The target is a DUF1488 domain-containing protein from Burkholderiaceae, possibly just one domain of it. The site is mostly helical and rich in charged side chains, with a loop that carries aromatic residues.

Target sequence: MTSKLSINATISADRASVSFVAFTREREIQCNITRKALEQCFWAPAGASDERLLKALSDGYERISARVHRKFLAHPSNSIHLDVMDFSS

Starting nanobody: QVQLQESGGGLVEAGGSLRLSCLGSGLVSIIKRMGWFRQAPGKEREFVASIYVRSGITNYADSVKGRFTISRDNAKNTVYLQMSSLKPEDTAVYYCAGELYSGDMVWGQGTQVTVSS

Co-folded model of the target and the binder:
Amino acid sequence: MTSKLSINATISADRASVSFVAFTREREIQCNITRKALEQCFWAPAGASDERLLKALSDGYERISARVHRKFLAHPSNSIHLDVMDFSS
Amino acid sequence: QVQLQESGGGLVEAGGSLRLSCLGSGLVSIIKRMGWFRQAPGKEREFVASIYVRSGITNYADSVKGRFTISRDNAKNTVYLQMSSLKPEDTAVYYCAGELYSGDMVWGQGTQVTVSS
């Protein structure tokens, strides 16, 4: 059963990525998604403000979390990085 | 399943206008938001405009504000991008995109827009 999640996210100091925590039944997964992925594969405009970037993450969280879980299942890790290649097609 | 099909691309002179259309078909009731992205040769794909299906709230990239207008005909499941004051920099393949309530994205195959001087 999937429930709605509130997202606490931190934009990196160089503003090239956003860190957030995803949860499974048993653990926390430390996640990072690139600005490029949010701009190219989600709804953030190129050069998006922090607010628009975080909104793109929030709006796309179901797809983003599903990809995190898929990568976790393939290669279990407490830390997962997502880039454009993870959402291509 | 949801499918998107763009039309309306072509060659137009700088300063001119063009209207792109995106027809949604299939299970269109699950579409939350529709919009347009574009990709110029050698560049990354970028957001252009979006519209929420139910509320009609629109958003635009700064580079197109005041020149492009997105609209939707709900009865036809069609989204339009009216482009005016076109510049050579607007030359790109324009992709229709749809965000489903699941969060999944559906993409069209793209339509070429070429703006000549």
């Amino acid at each position: 059963m999937t429930s709605k999640l509130s997202i606490n996210a931190t934009i990196s100091a160089d503003r090239a990525s956003v860190s957030f925590v995803a949860f499974t039944r048993e653990r926390e997964i430390q996640c990072n998604i690139t600005r490029k992925a949010l701009e190219q594969c989600f709804w953030a405009p190129a050069g998006a403000s922090d607010e628009r970037l975080l909104k793109a993450l929030s709006d796309g969280y179901e797809r983003i979390s599903a990809r995190v879980h898929r990568k976790f299942l393939a290669h279990p890790s407490n830390s997962i990085h997502l880039d454009v290649m993870d959402f291509s097609s | 399943q949801v499918q998107l099909q763009e039309s309306g691309g072509g060659l137009v002179e700088a300063g001119g206008s063009l209207r792109l259309s995106c027809l949604g078909s299939g299970l269109v009731s699950i579409i939350k938001r529709m919009g347009w992205f574009r990709q110029a040769p050698g560049k990354e794909r970028e957001f252009v405009a979006s519209i929420y299906v139910r509320s009609g709230i629109t958003n635009y990239a700064d580079s197109v504000k005041g020149r492009f207008t997105i609209s939707r005909d709900n009865a036809k499941n069609t989204v339009y991008l009216q482009m005016s004051s076109l510049k050579p920099e607007d030359t790109a393949v324009y992709y229709c995109a749809g965000e489903l309530y699941s969060g999944d994205m559906v993409w069209g195959q793209g339509t070429q827009v070429t703006v000549s001087s």

All structures and changes in binding described here are computed rather than measured. Numbering runs sequentially along each chain, not by an antibody scheme, and residues are the nanobody's unless marked as the target's.

The first mutant is A97->K + E99->I + D104->M, all in CDR3. E99 hydrogen-bonds to and rests against target W43, while A97 grazes that ring and D104 grazes target R63. Predicted binding is far weaker. No reliable pose emerges, so the loss of E99's hydrogen bond is only a possible cause.

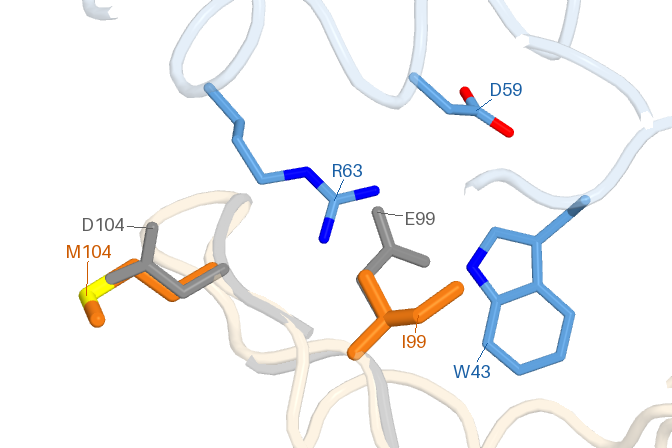
E99->I and D104->M laid onto the earlier pose, with old side chains gray, new ones orange and target W43, D59 and R63 blue. In every panel, a dashed line is a polar contact in that particular model; the description keeps to bonds found in a majority of the models.

R33->G + Y52->T + Y101->L + S102->N spans all three CDRs. R33 lies against target W43 and salt-bridges target D59; the others brush target K55, D59 or E62. This mutant ranks far lower and cannot be placed with confidence. Glycine offers neither arginine's bulk nor its charge, which may contribute.

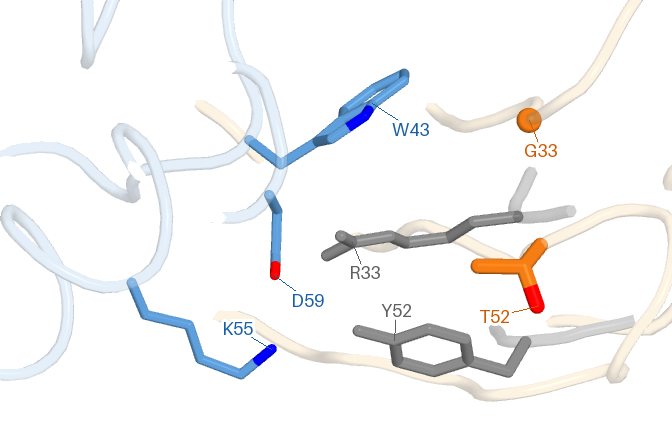
R33->G and Y52->T with target W43, K55 and D59.

In CDR2, S50->N + S55->T changes a serine touching target W43 and another with no lasting contact. Predicted affinity increases, and this becomes the running best. N50 still touches the tryptophan and T55 has no steady partner. The larger amide may fit the ring more closely, though the contacts do not explain the gain.

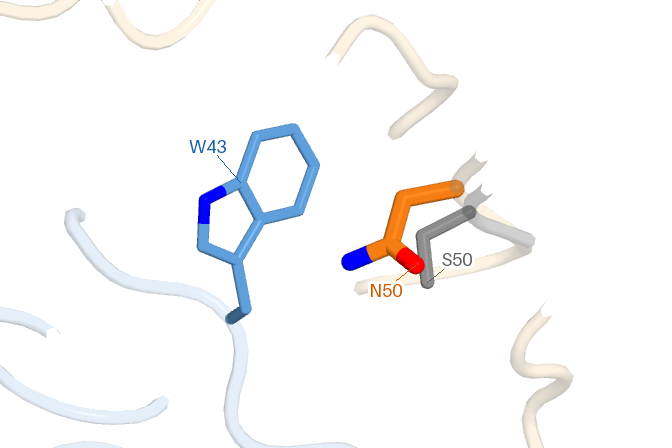
S50->N beside target W43.

Next comes Y52->N + S102->K + G103->E. Y52 and S102 skim target D59 and E62 respectively, and G103 has a backbone hydrogen bond to target R63. The mutant ranks higher and is carried forward. N52 has no lasting contact, K102 grazes target R63, and E103 keeps the backbone bond. F37, A97 and E99 gain packing on target Q40, W43 and R63 respectively, perhaps outweighing the loss of R33's salt bridge and of E44's packing on target K36.

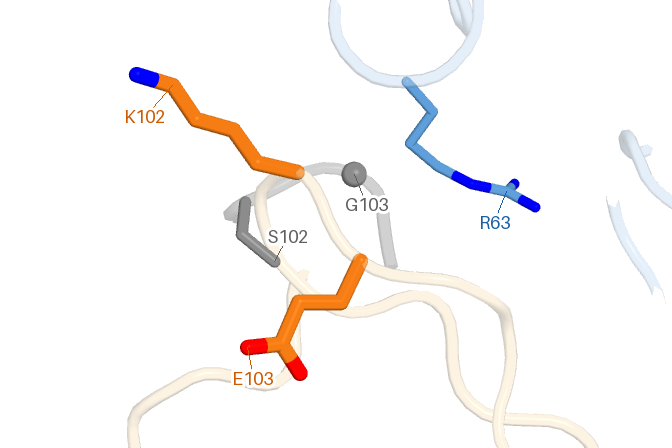
S102->K and G103->E near target R63.

M34->R + N50->S + E103->G + D104->L alters two neighbors of target W43, the backbone partner of target R63, and D104, which now salt-bridges target R67 and leans on target F87. Predicted affinity decreases sharply, leaving no dependable pose. Removing two acids beside target arginines is one plausible reason.

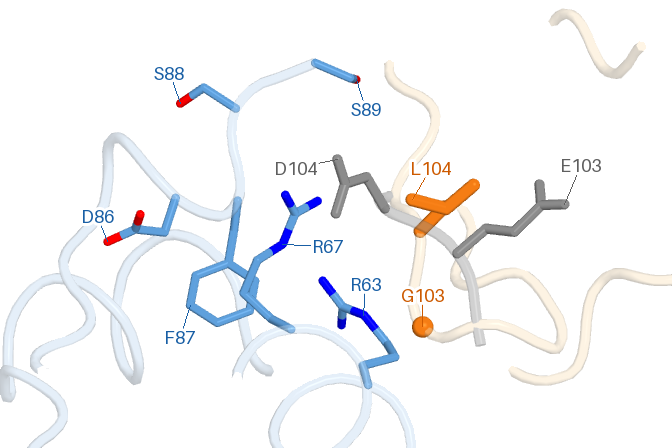
D104->L and E103->G on the earlier pose, near target R63, R67 and F87.

In R33->K + E99->D + D104->S, the old R33 touches target W43, E99 engages target W43 and R63, and D104 meets target R67 and F87. It ranks worse. K33 forms a salt bridge to target D59, and the shorter D99 keeps its polar bonds but stops packing on target R63. S104 loses the bridge to target R67, a likely part of the cost.

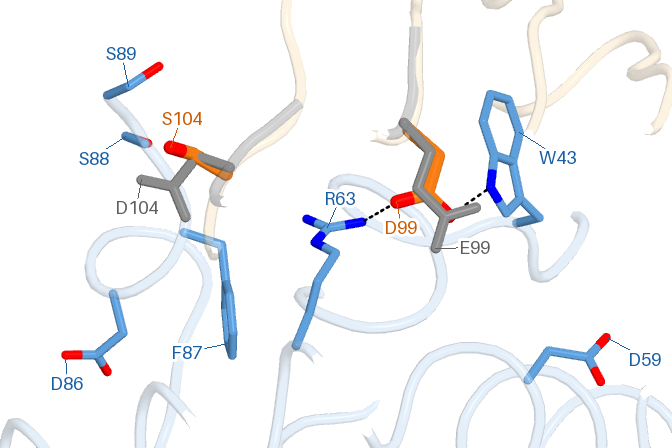
E99->D and D104->S with target W43, D59, R63 and F87.

K32->H + R33->L + E103->W + M105->Y brings aromatic rings into CDR3. K32 brushes target D59 and E62, R33 and M105 both contact target W43, and E103 and M105 meet target R63. Predicted binding is much weaker. There is no trustworthy model of the complex, but the rings may crowd the interface.

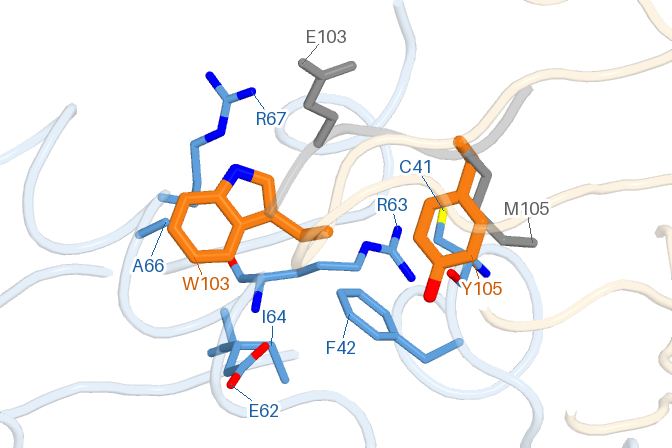
M105->Y and E103->W on the earlier pose, near target C41, F42, R63 and R67.

G35->P + E99->R replaces a glycine grazing target W43 and the glutamate bonded to target W43 and R63. The pair ranks far worse, with no clear binding mode. Arginine could repel target R63, and proline could distort the nanobody's strand.

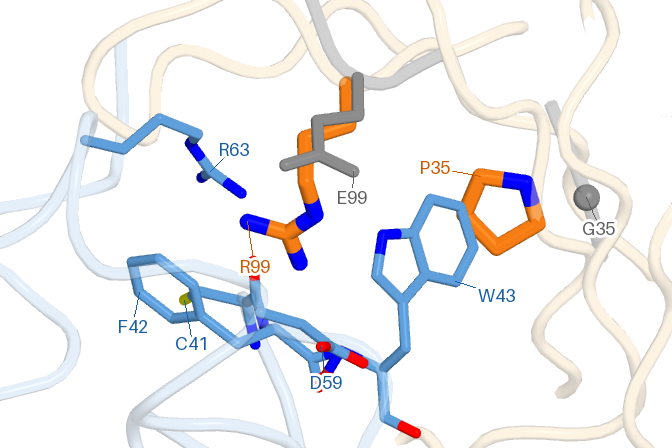
E99->R and G35->P on the earlier pose, near target W43, D59 and R63.

R33->I + M105->D swaps two long side chains lying against target W43, with M105 also reaching target R63. Predicted affinity falls steeply, and the pose is uncertain. Burying a short, charged aspartate in place of methionine is probably costly.

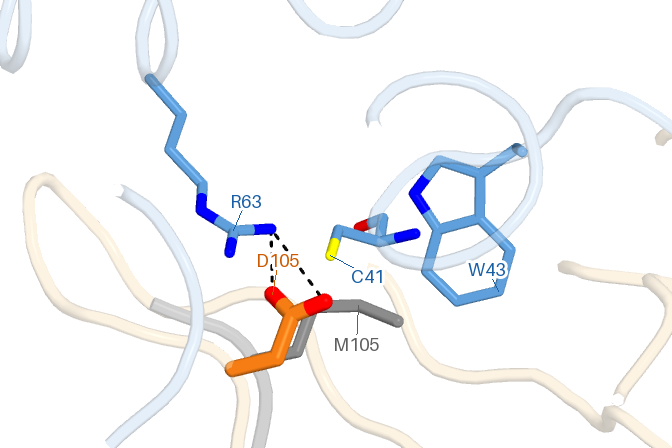
M105->D with target C41, W43 and R63.

K32->I + R33->L + G35->R stays within CDR1, where K32 skims target D59 and E62, R33 rests on target W43 and G35 just reaches it. The result ranks much lower and has no reliable placement. There may be no room for arginine at 35.

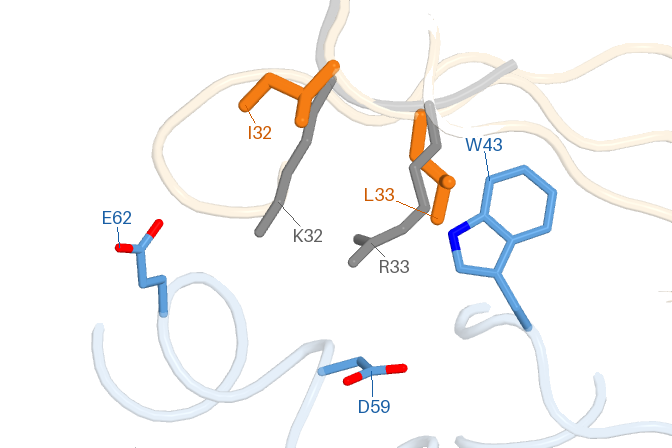
R33->L and K32->I on the earlier pose, near target W43, D59 and E62.

With G35->S + N50->V + Y101->Q, two residues bordering target W43 change along with a tyrosine brushing target E62. Predicted binding weakens greatly. No convincing pose is found; the space around the tryptophan may be sensitive to even small changes of shape.

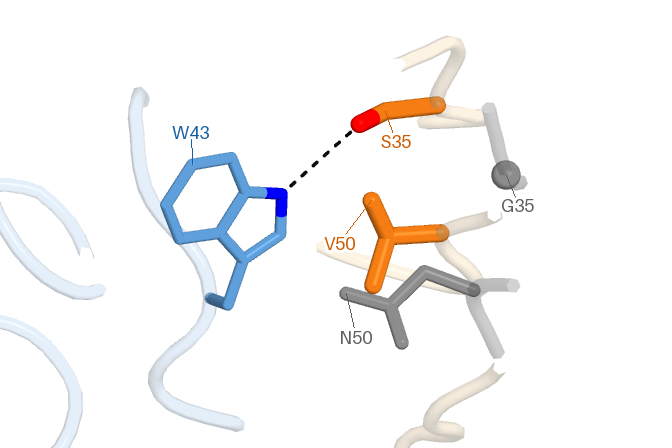
N50->V and G35->S around target W43.

K32->Y + N50->S replaces the lysine near target D59 and E62 and restores the original serine against target W43. It ranks lower. Y32 only grazes target D59 and S50 still touches the ring. R33 regains its salt bridge, but F37 and A97 lose packing on target Q40 and W43 respectively, suggesting a looser fit.

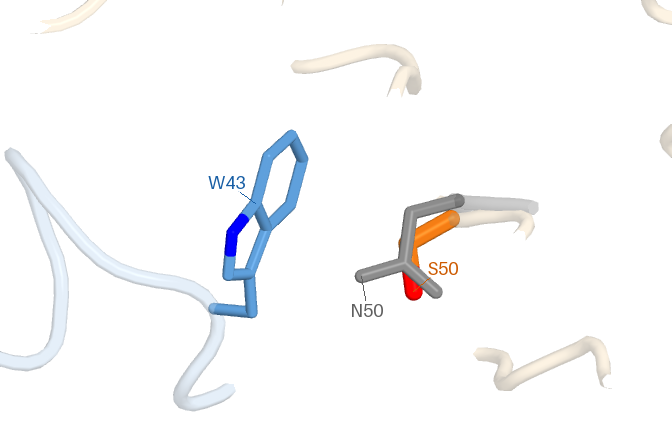
N50->S beside target W43.

E103->Y + D104->S removes adjacent acids, one with a backbone bond to target R63, the other contacting target R67 and F87. There is a large decrease in predicted affinity. Y103 preserves the backbone bond, whereas S104 loses the salt bridge and only skims target R63 and F87. Negative charge seems to matter along this arginine-rich helix.

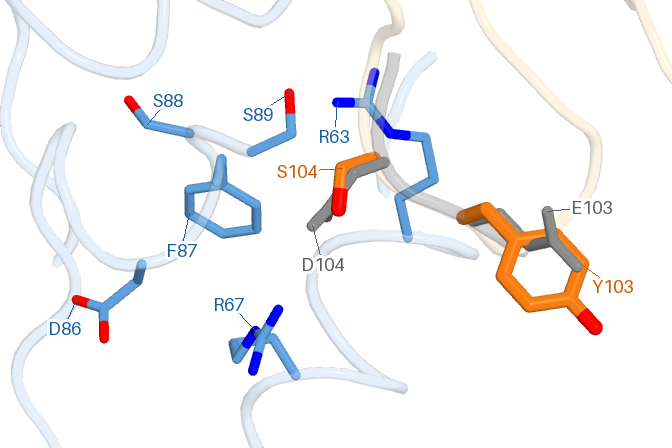
D104->S and E103->Y with target R63, R67 and F87.

R33->P + G35->D + E103->D changes two CDR1 residues beside target W43 and shortens the acid with the backbone bond to target R63. The mutant ranks far worse, and its placement is unresolved. Proline removes a positive charge and aspartate puts a negative one next to the tryptophan; either could disturb the fit.

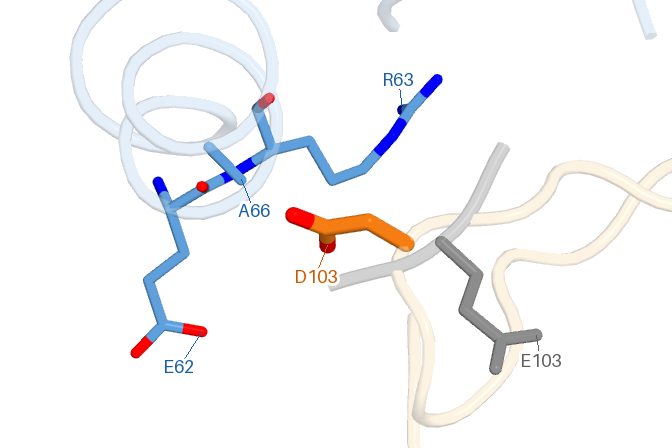
E103->D on the earlier pose, near target E62, R63 and A66.

K32->Y + N50->S + D104->V repeats the earlier pair, near target D59, E62 and W43, and also changes the partner of target R67 and F87. It ranks far below the running best. V104 merely brushes target R63, and F37, A97 and M105 each lose some packing. Since the pair alone costs less, the extra loss points to position 104, probably its missing salt bridge.

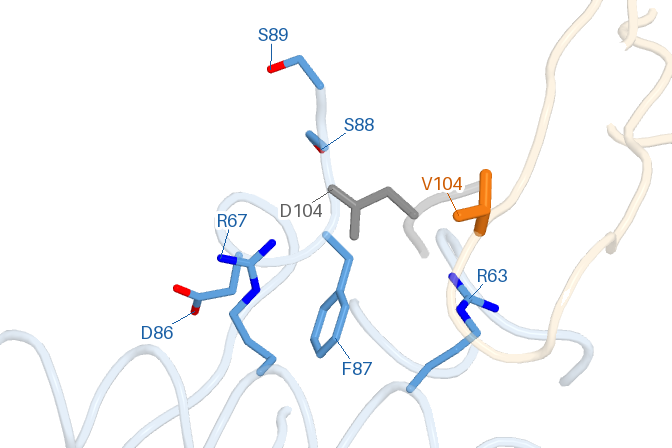
D104->V with target R63, R67 and F87.

R33->K + L100->E + Y101->R + K102->R replaces the arginine against target W43 and three CDR3 residues that lightly touch target E62 or R63. Predicted binding is stronger, and this becomes the running best. K33 keeps the tryptophan contact and salt-bridges target D59, despite sitting near the like-charged target K55. R101 pairs with target E62, R102 rests on target A66, and E100 only grazes target R63. M105 trades packing on target R63 for F42, while A97 loses its packing on target W43. The new salt bridges to the target's acids are a likely source of the gain.

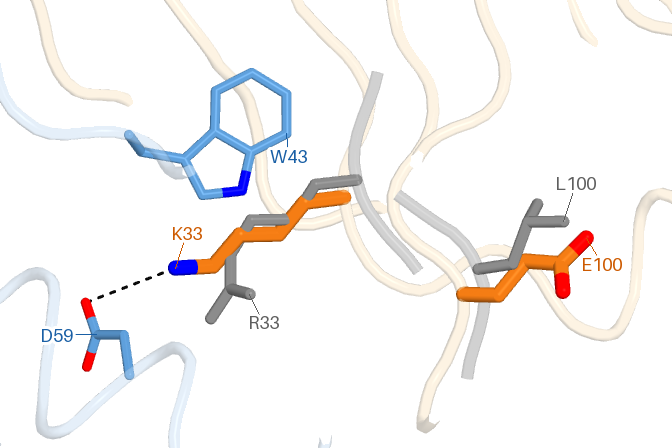
R33->K and L100->E with target W43 and D59.

N50->R + E99->Q + R101->I alters two residues against target W43, with E99 also bridging to target R63, and the arginine paired with target E62. Predicted affinity drops a long way, and no reliable pose remains. Neither Q99 nor I101 can form a salt bridge, and R50 may crowd the tryptophan, so any of them could contribute.

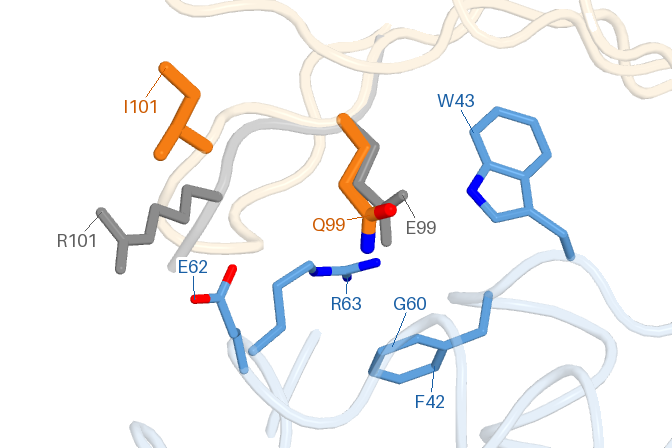
E99->Q and R101->I on the earlier pose, near target W43, E62 and R63.

The overall best carries R33->K + S50->N + Y52->N + S55->T + L100->E + Y101->R + S102->R + G103->E. It ranks far better than the starting nanobody, with a confidently predicted interface.

Final nanobody: QVQLQESGGGLVEAGGSLRLSCLGSGLVSIIKKMGWFRQAPGKEREFVANINVRTGITNYADSVKGRFTISRDNAKNTVYLQMSSLKPEDTAVYYCAGEERREDMVWGQGTQVTVSS

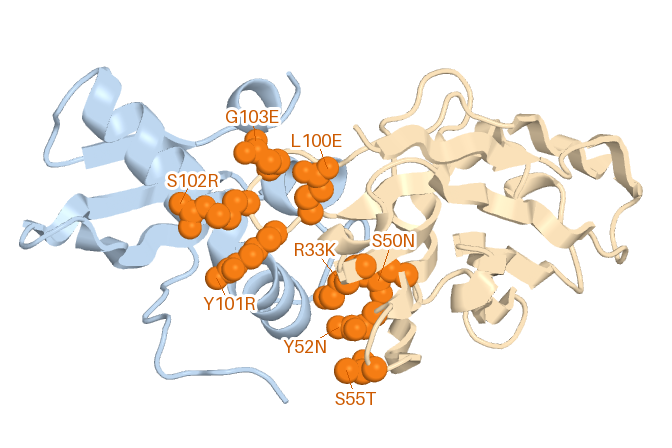
The whole final complex, with the target pale blue, the nanobody pale orange and the side chains that differ from the start as orange spheres.

The predictions favor a binder that surrounds target W43, here with K33, F37, F47, N50, E99 and M105. That means framework aromatics, a long positive side chain at 33, a compact amide at 50, a hydrogen-bonding glutamate at 99 and a flexible hydrophobic residue at 105, with glycine kept at 35.

They also favor matching charges along the target's helix. K32, K33 and R101 meet target D59 and E62, while E99, E103 and D104 pair with target R63, R70 and R67 respectively. Framework E44 and D62 add bridges to target K36 and R52.

Because the mutations come in groups, most of these preferences are inferences, with the acid at 104 the best supported. The predictions disfavor removing the acids that face the target's arginines, losing the positive charge at 33, and putting proline, extra bulk or a buried charge at positions such as 35 and 105 beside target W43.